The binder, an antibody Fv, covered a mostly helical surface of the regulatory protein RecX from Candidatus Amoebophilus. One side of this surface offered lysines, histidines and leucines, and the other a cluster of glutamates beside an arginine. All structures and binding effects described here were computed, not measured.

Target sequence: MRSSETYLIAKQKLSDYCSYQERSKAEVLSKLQTYKNLSPAEVEQIIQELIAENFLNEKRYIAAFVHGKFSIKKWGKLKIHHVLTSKHIASQLIQQALSEIPDEVYQQTIQDLIQKKLATLKTPINAAIQKKVVNYLLQKGYEYELIRENLQAILQQEKL

Starting design: VH: EVQLQESGPGLAKPSQTLSLTCSVTGSSVTSGFWNWIRKFPGNKLEYMGYIRSSGKTYYNPSLKSQISITRDTSKNHYYLQLNSVTTEDTATYYCARRTTAQPNFQVWGTGTTVTVSS VL: DIVLTQSPASLPVSLGQRATISCRASKSLNVDIFTLLHWYQQKPGQPPKPLIYLAKYLESGVPARFSGSGSGTDFTLNIHPVEEEDAATYYCQHSLTDLKTFGGGTKLEIK

The predicted pose of the binder on its target:
Amino acid sequence: MRSSETYLIAKQKLSDYCSYQERSKAEVLSKLQTYKNLSPAEVEQIIQELIAENFLNEKRYIAAFVHGKFSIKKWGKLKIHHVLTSKHIASQLIQQALSEIPDEVYQQTIQDLIQKKLATLKTPINAAIQKKVVNYLLQKGYEYELIRENLQAILQQEKL
Amino acid sequence: EVQLQESGPGLAKPSQTLSLTCSVTGSSVTSGFWNWIRKFPGNKLEYMGYIRSSGKTYYNPSLKSQISITRDTSKNHYYLQLNSVTTEDTATYYCARRTTAQPNFQVWGTGTTVTVSS
Amino acid sequence: DIVLTQSPASLPVSLGQRATISCRASKSLNVDIFTLLHWYQQKPGQPPKPLIYLAKYLESGVPARFSGSGSGTDFTLNIHPVEEEDAATYYCQHSLTDLKTFGGGTKLEIK
Repeated sequence: MRSSETYLIAKQKLSDYCSYQERSKAEVLSKLQTYKNLSPAEVEQIIQELIAENFLNEKRYIAAFVHGKFSIKKWGKLKIHHVLTSKHIASQLIQQALSEIPDEVYQQTIQDLIQKKLATLKTPINAAIQKKVVNYLLQKGYEYELIRENLQAILQQEKL
Repeated sequence: EVQLQESGPGLAKPSQTLSLTCSVTGSSVTSGFWNWIRKFPGNKLEYMGYIRSSGKTYYNPSLKSQISITRDTSKNHYYLQLNSVTTEDTATYYCARRTTAQPNFQVWGTGTTVTVSS
Repeated sequence: DIVLTQSPASLPVSLGQRATISCRASKSLNVDIFTLLHWYQQKPGQPPKPLIYLAKYLESGVPARFSGSGSGTDFTLNIHPVEEEDAATYYCQHSLTDLKTFGGGTKLEIK
């Protein structure tokens, strides 16, 4: 009866927790572990019920994460992939979500970041400035090949 | 499921042009990075270059005067051409795929061995 | 060019023991929170198989007896316990630049 009561309380609290914002399975598991009277089997059962009742959906979580990090924080795909991997999300699900970013949007974002960074540096463009720009975008998680190509294209256009 | 398969002549003579084909199934060659890597008889791996989704290429600087990587999107193939080969080009040649989201080579072909000798 | 130096070149190990393979880079492979170093396993007559990416993450289907560690310029691949099927050549590879260079390889042999 007390285990049954703890189960129902935890289930309701975690349903509310998931309703507030999208949650990863790892976040739900961590929250459930604060309840000392739940067995590992009961924890797994609550998670399965949250999934079945559509409170917990890893694809929705990943989509929300990708939107927030790419569209708002301007993270590149490498950084998004790395952080989601550290949250124990399967690489196939991550790659699937990232593949939904249109390539033209991704390339335009890289170009916009390069141009903004160049404007901030306020100096003639030389090799040292190009290295600073490349390092800046690398640290935001953009791929070296794409940074180089877009930087070269911007530099070519500005020579006229 | 993405699969890659190399094909080539097996034997070549010095000074000839080496032409290899990578046949791709399970993905379009217009998506991702499509690479050539070779393994020499001493088990050393050498990265040769890529053609990527936009059609842009990158070549290892040590090969840039010899190498060409192209594709045929209607056949879903990509190709390696290596000019003026020598016995030093004897190797097993691999094609390999990479995506922008993952930095390592995820899918490899089975390899094709080319021996360059008189 | 970034040079990757692997050691040892040949590594004989008894079944059940620990195998430790080193990869040293000529410059740091760290970018922000990632380390752009990867490991492959290659058995005779087979292509290289992805094993570990970003220094420490196991590829799908790779047994937990494999682990990767290190950052900056010094990296380690560990296999514990070593099993018969682990006899192979292991390569490190970096992805910091366009030119993806490989380490020279380490041949793991079961005694």

Residues are numbered sequentially along each chain, not by an antibody scheme. Each trial was compared with the reference, the best design up to that point, initially the starting design.

## Trial 1: light-chain D98L

Light-chain Asp98, in CDR-L3, rested against target Tyr144 and formed a salt bridge with target Arg148, but lay near the like-charged target Glu145. Our model suggested that D98L hindered recognition of the target.

Leucine touched target Tyr144 and Glu145, but the salt bridge disappeared, as did a hydrogen bond from heavy-chain Tyr50 to target Arg148. Engaging the arginine probably mattered more than relieving the repulsion. The edit was dropped.

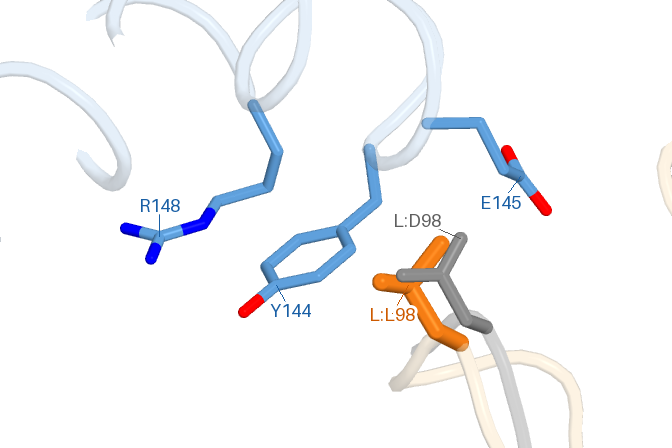
Light-chain D98L is shown with target Tyr144, Glu145 and Arg148, with the old side chain gray, the new one orange and target residues blue. These views use one predicted model apiece and draw its polar contacts as dashes; a bond that most other predictions lack is treated as absent in the text.

## Trial 2: heavy-chain S53D/K56I

In CDR-H2, heavy-chain Ser53 had no lasting target contact, while heavy-chain Lys56 lay against target Glu149. With S53D/K56I, the predicted outcome for binding was an improvement.

Isoleucine kept the contact with target Glu149, the aspartate sat near target Asp103, and heavy-chain Ala101 gained contact with target Gln95. Bringing like charges together does not readily explain a gain, and neither edit could be credited alone. Both entered the reference.

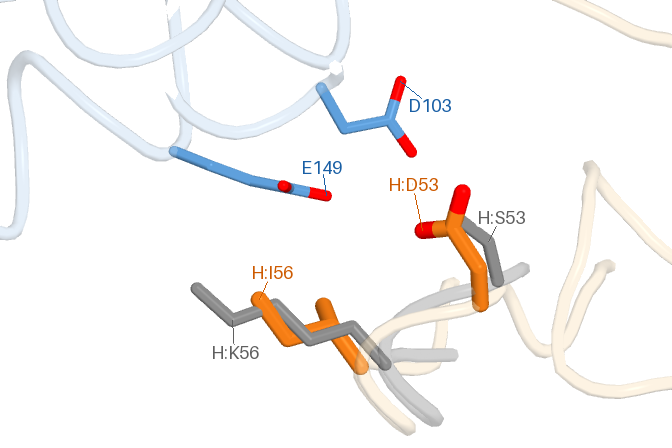
Heavy-chain S53D/K56I is shown with target Asp103 and Glu149.

## Trial 3: light-chain Y57H

Light-chain Tyr57, in CDR-L2, touched target His82 and Thr85 and hydrogen-bonded to the former. The Y57H variant was predicted to bind more avidly than the reference.

Histidine retained the hydrogen bond and the contact with target Thr85, while light-chain Tyr53 gained a hydrogen bond to target His81. The smaller polar ring may have let neighboring groups settle better against this helix. The edit was carried forward.

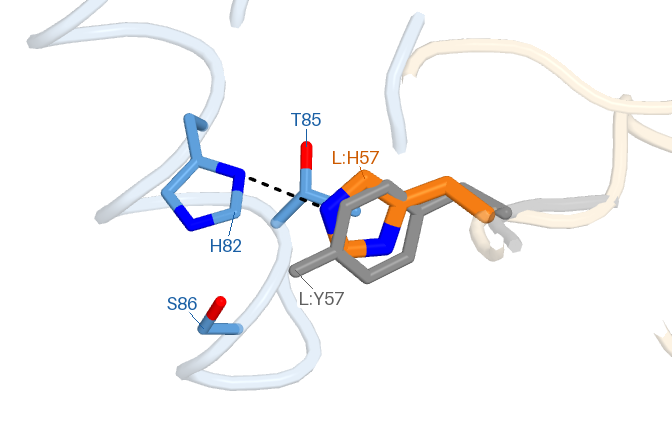
Light-chain Y57H is shown with target His82, Thr85 and Ser86.

## Trial 4: light-chain D98L

In the updated reference, light-chain Asp98 still paired with target Arg148, beside target Tyr144 and Glu145. Owing to D98L, the modelled complex weakened.

Leucine again met target Tyr144 and Glu145 at the expense of the salt bridge. Heavy-chain Tyr50 gained a hydrogen bond to target Glu149, while light-chain Asp32 lost a backbone hydrogen bond with target Gln139. The missing ion pair, common to both attempts, was the likeliest cause. The edit was discarded.

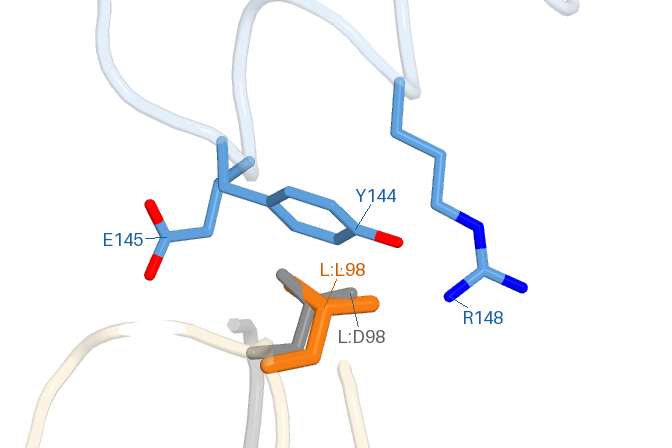
Light-chain D98L is shown beside target Tyr144, Glu145 and Arg148.

## Trial 5: light-chain V31E/L36H

In CDR-L1, light-chain Val31 nestled against target Leu138 and Gln139, and light-chain Leu36 grazed target Leu78. The V31E/L36H variant was predicted to bind far less tightly than the reference.

It could not be placed reliably on the target, so its contacts were unknown. Polar replacements near target leucines may have disrupted hydrophobic packing or the loop's shape, though the two effects could not be separated. Neither edit was kept.

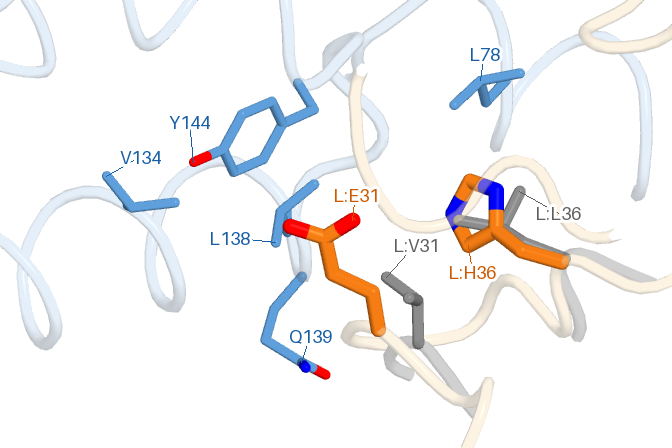
Light-chain V31E/L36H is overlaid on the earlier design's pose, near target Leu78, Leu138 and Gln139.

## Trial 6: heavy-chain Q102H

Heavy-chain Gln102, in CDR-H3, touched target His81 and Gln95 and hydrogen-bonded to target Ser91 and Gln95. Our model suggested that Q102H enhanced recognition of the target.

Histidine lay against target His81 and Gln95 without either hydrogen bond. Its flat, less flexible side chain may have fitted better, although the contacts alone did not explain the gain. This variant became the reference.

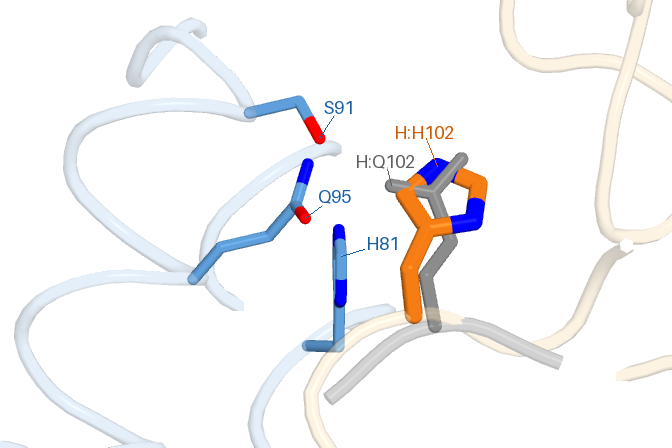
Heavy-chain Q102H is shown with target His81, Ser91 and Gln95.

## Trial 7: heavy-chain R98K/light-chain F34V

Heavy-chain Arg98, in CDR-H3, formed a salt bridge with target Glu145. Light-chain Phe34, in CDR-L1, contacted target Leu78, Lys79, His82 and Gly141. With R98K/F34V, predicted binding was essentially unchanged.

Lysine made no lasting contact, and valine reached only target Lys79 and His82. Heavy-chain Pro103 lost contact with target Leu78, while heavy-chain His102 gained a hydrogen bond to target Ser91, perhaps offsetting some losses. The reference was retained.

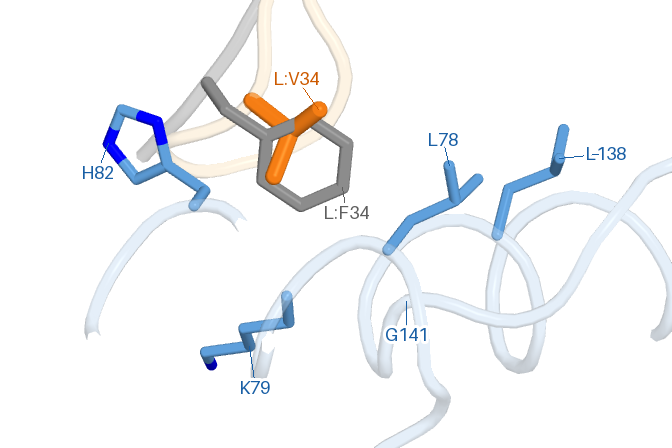
Light-chain F34V is shown with target Leu78, Lys79, His82, Leu138 and Gly141.

## Trial 8: heavy-chain Q106G

Heavy-chain Gln106, in CDR-H3, only brushed target Gln95. The Q106G variant was expected to bind about as well as the reference.

Glycine had no persistent target contact, suggesting that the deleted side chain had contributed little. The edit was not adopted.

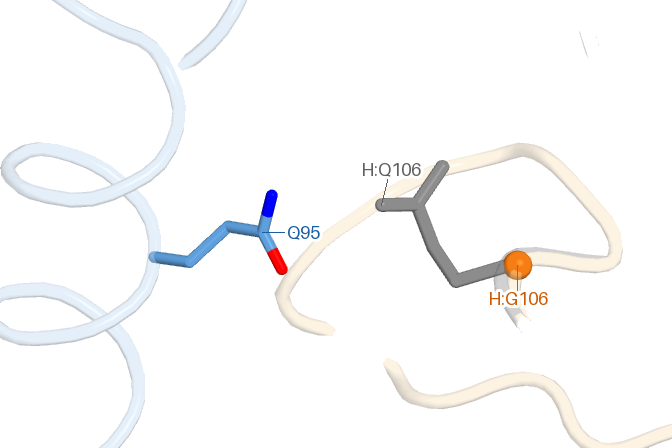
Heavy-chain Q106G is shown with target Gln95.

## Trial 9: heavy-chain I56L

Heavy-chain Ile56, in CDR-H2, leaned on target Glu149. After I56L, the modelled complex stayed about as stable as before.

Leucine made the same contact, so side-chain branching apparently mattered little here. The reference kept isoleucine.

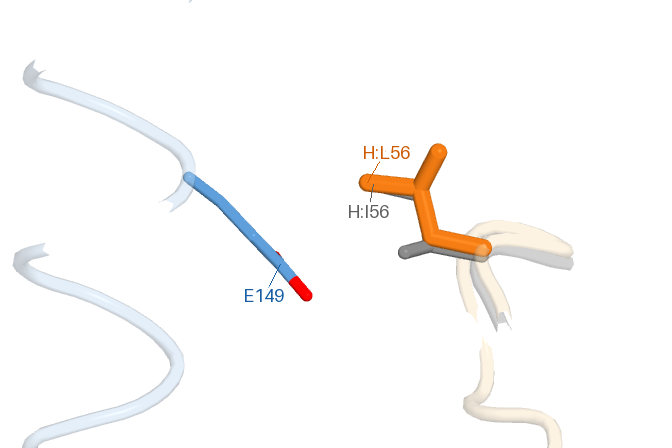
Heavy-chain I56L is shown with target Glu149.

## Trial 10: heavy-chain Y58W

Heavy-chain Tyr58, in CDR-H2, made only glancing contact with target Arg148. The Y58W variant was predicted to bind about as tightly as the reference.

Tryptophan can stack against arginine, but here it remained just as peripheral, which probably explained the lack of benefit. Tyrosine stayed.

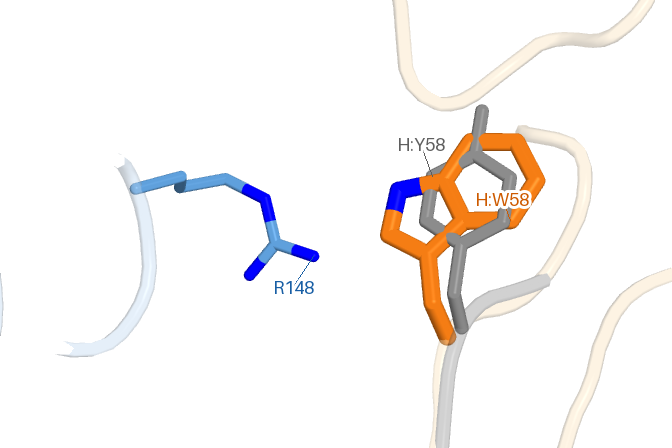
Heavy-chain Y58W is shown with target Arg148.

## Trial 11: heavy-chain A101W

Heavy-chain Ala101, in CDR-H3, touched target Gln95 and made a backbone hydrogen bond with target His81. Our model suggested that A101W severely hindered recognition of the target.

Tryptophan reached target Lys77, His81, Gln95 and Leu98, but the hydrogen bond vanished. Heavy-chain Thr100 also lost its packing against target Lys77 and Glu143, and heavy-chain His102 against target Gln95. The bulky ring probably displaced the surrounding loop. The edit was rejected.

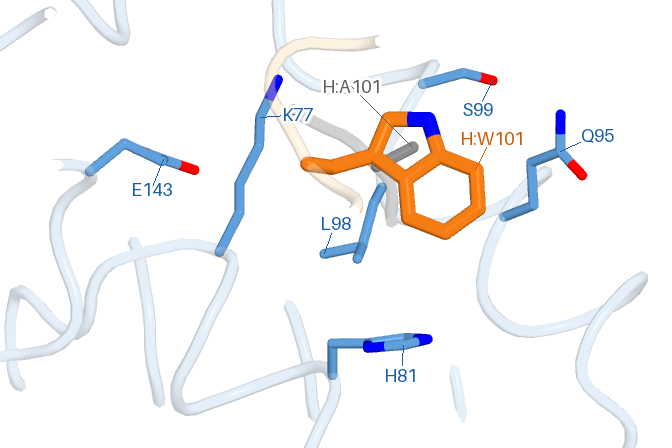
Heavy-chain A101W is shown with target Lys77, His81, Gln95, Leu98 and Glu143.

## Trial 12: light-chain L36N

Light-chain Leu36, in CDR-L1, scarcely reached target Leu78. With L36N, the predicted outcome for binding was a steep decline.

No dependable bound structure emerged. Both variants with a polar residue here behaved this way, suggesting that leucine supported the loop's shape or a nonpolar environment despite its slight target contact. Leucine was retained.

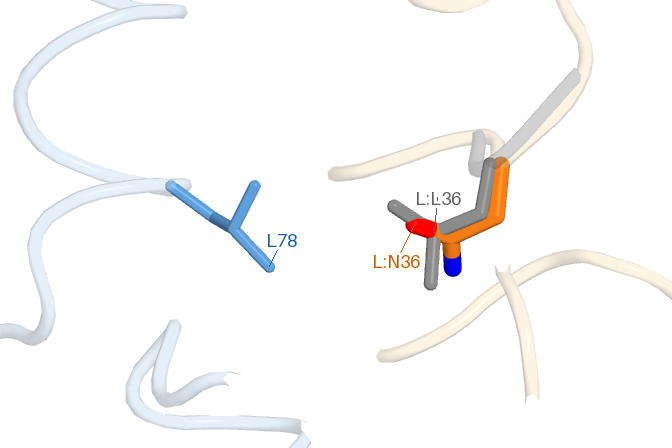
Light-chain L36N is overlaid on the earlier design's pose, near target Leu78.

## Trial 13: light-chain I33L

Light-chain Ile33, in CDR-L1, sat against target Lys79 and His82 and shared a backbone hydrogen bond with the latter. The I33L variant was expected to bind about as well as the reference.

Leucine merely skimmed target His82. Light-chain Phe34 also lost its packing against target Gly141, and light-chain His57 against target His82. The contacts did not explain why these losses were tolerated. The reference stood.

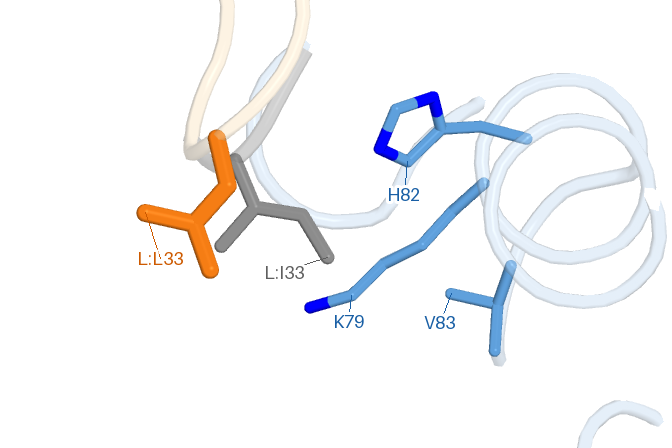
Light-chain I33L is shown with target Lys79, His82 and Val83.

## Trial 14: light-chain Y53L/D98I

Light-chain Tyr53, a framework residue, rested on target His81 and hydrogen-bonded to it and to target Thr85. Light-chain Asp98 paired with target Arg148, beside target Tyr144 and Glu145. Owing to Y53L/D98I, the modelled complex weakened greatly.

Leucine hardly reached target His81, and isoleucine touched target Tyr144 and Glu145 without a salt bridge. CDR-H3 contacts also shifted: heavy-chain Ala101 lost its backbone hydrogen bond, while heavy-chain His102 gained hydrogen bonds to target His81 and Gln95. Losing polar interactions at both edited sites was a plausible cause, though each edit's share was unknown. Neither was kept.

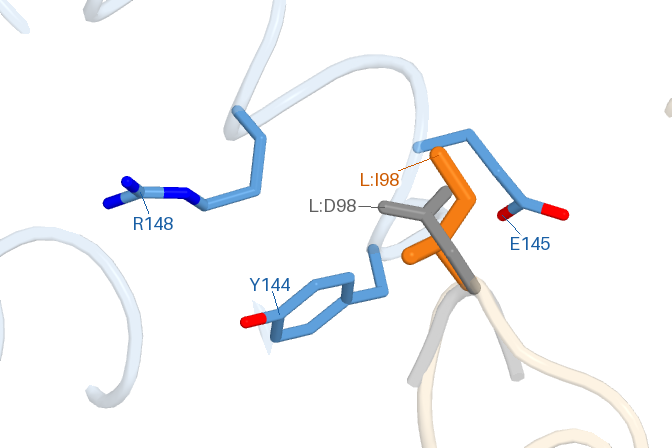
Light-chain D98I is shown with target Tyr144, Glu145 and Arg148.

## The final design and the target's preferences

The best design came from trial 6 and carried heavy-chain S53D/K56I/Q102H and light-chain Y57H. It was predicted to bind far better than the starting design, with a confidently modelled interface.

Final design: VH: EVQLQESGPGLAKPSQTLSLTCSVTGSSVTSGFWNWIRKFPGNKLEYMGYIRDSGITYYNPSLKSQISITRDTSKNHYYLQLNSVTTEDTATYYCARRTTAHPNFQVWGTGTTVTVSS VL: DIVLTQSPASLPVSLGQRATISCRASKSLNVDIFTLLHWYQQKPGQPPKPLIYLAKHLESGVPARFSGSGSGTDFTLNIHPVEEEDAATYYCQHSLTDLKTFGGGTKLEIK

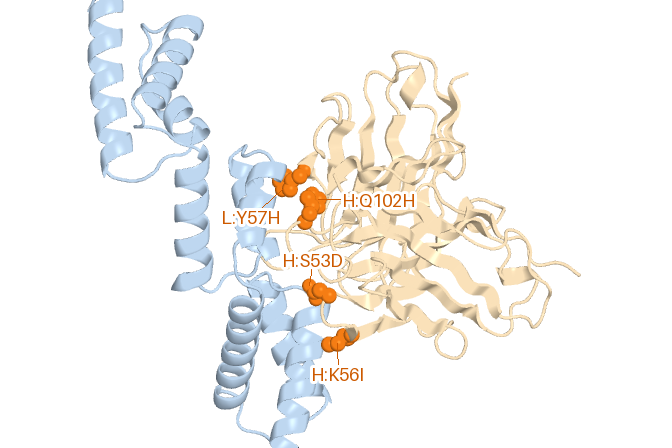
The final complex is shown with the target pale blue, the binder pale orange and side chains that differ from the start as orange spheres.

Along the target's His81, His82, Thr85 and Gln95, the predictions favored polar rings: histidines at heavy-chain 102 and light-chain 57, alongside the hydrogen-bonding light-chain Tyr53. They also favored a small residue at heavy-chain 101 and hydrophobic leucine at light-chain 36.

On the charged patch, the favored design met target Arg148 with light-chain Asp98 and heavy-chain Tyr50, target Glu145 with light-chain Lys100 and heavy-chain Arg98, and target Glu149 with heavy-chain Arg52. Elsewhere, light-chain Asp32 paired with target Lys79. Of these binder residues, only Asp98 was tested alone. Heavy-chain Asp53 and Ile56 were favored as a pair, with leucine serving about equally at 56.

Edits at the peripheral heavy-chain positions 58 and 106 made little predicted difference. The predictions argued against a hydrophobic residue at light-chain 98, a polar one at light-chain 36, and bulk at heavy-chain 101, even when that bulk reached more of the target.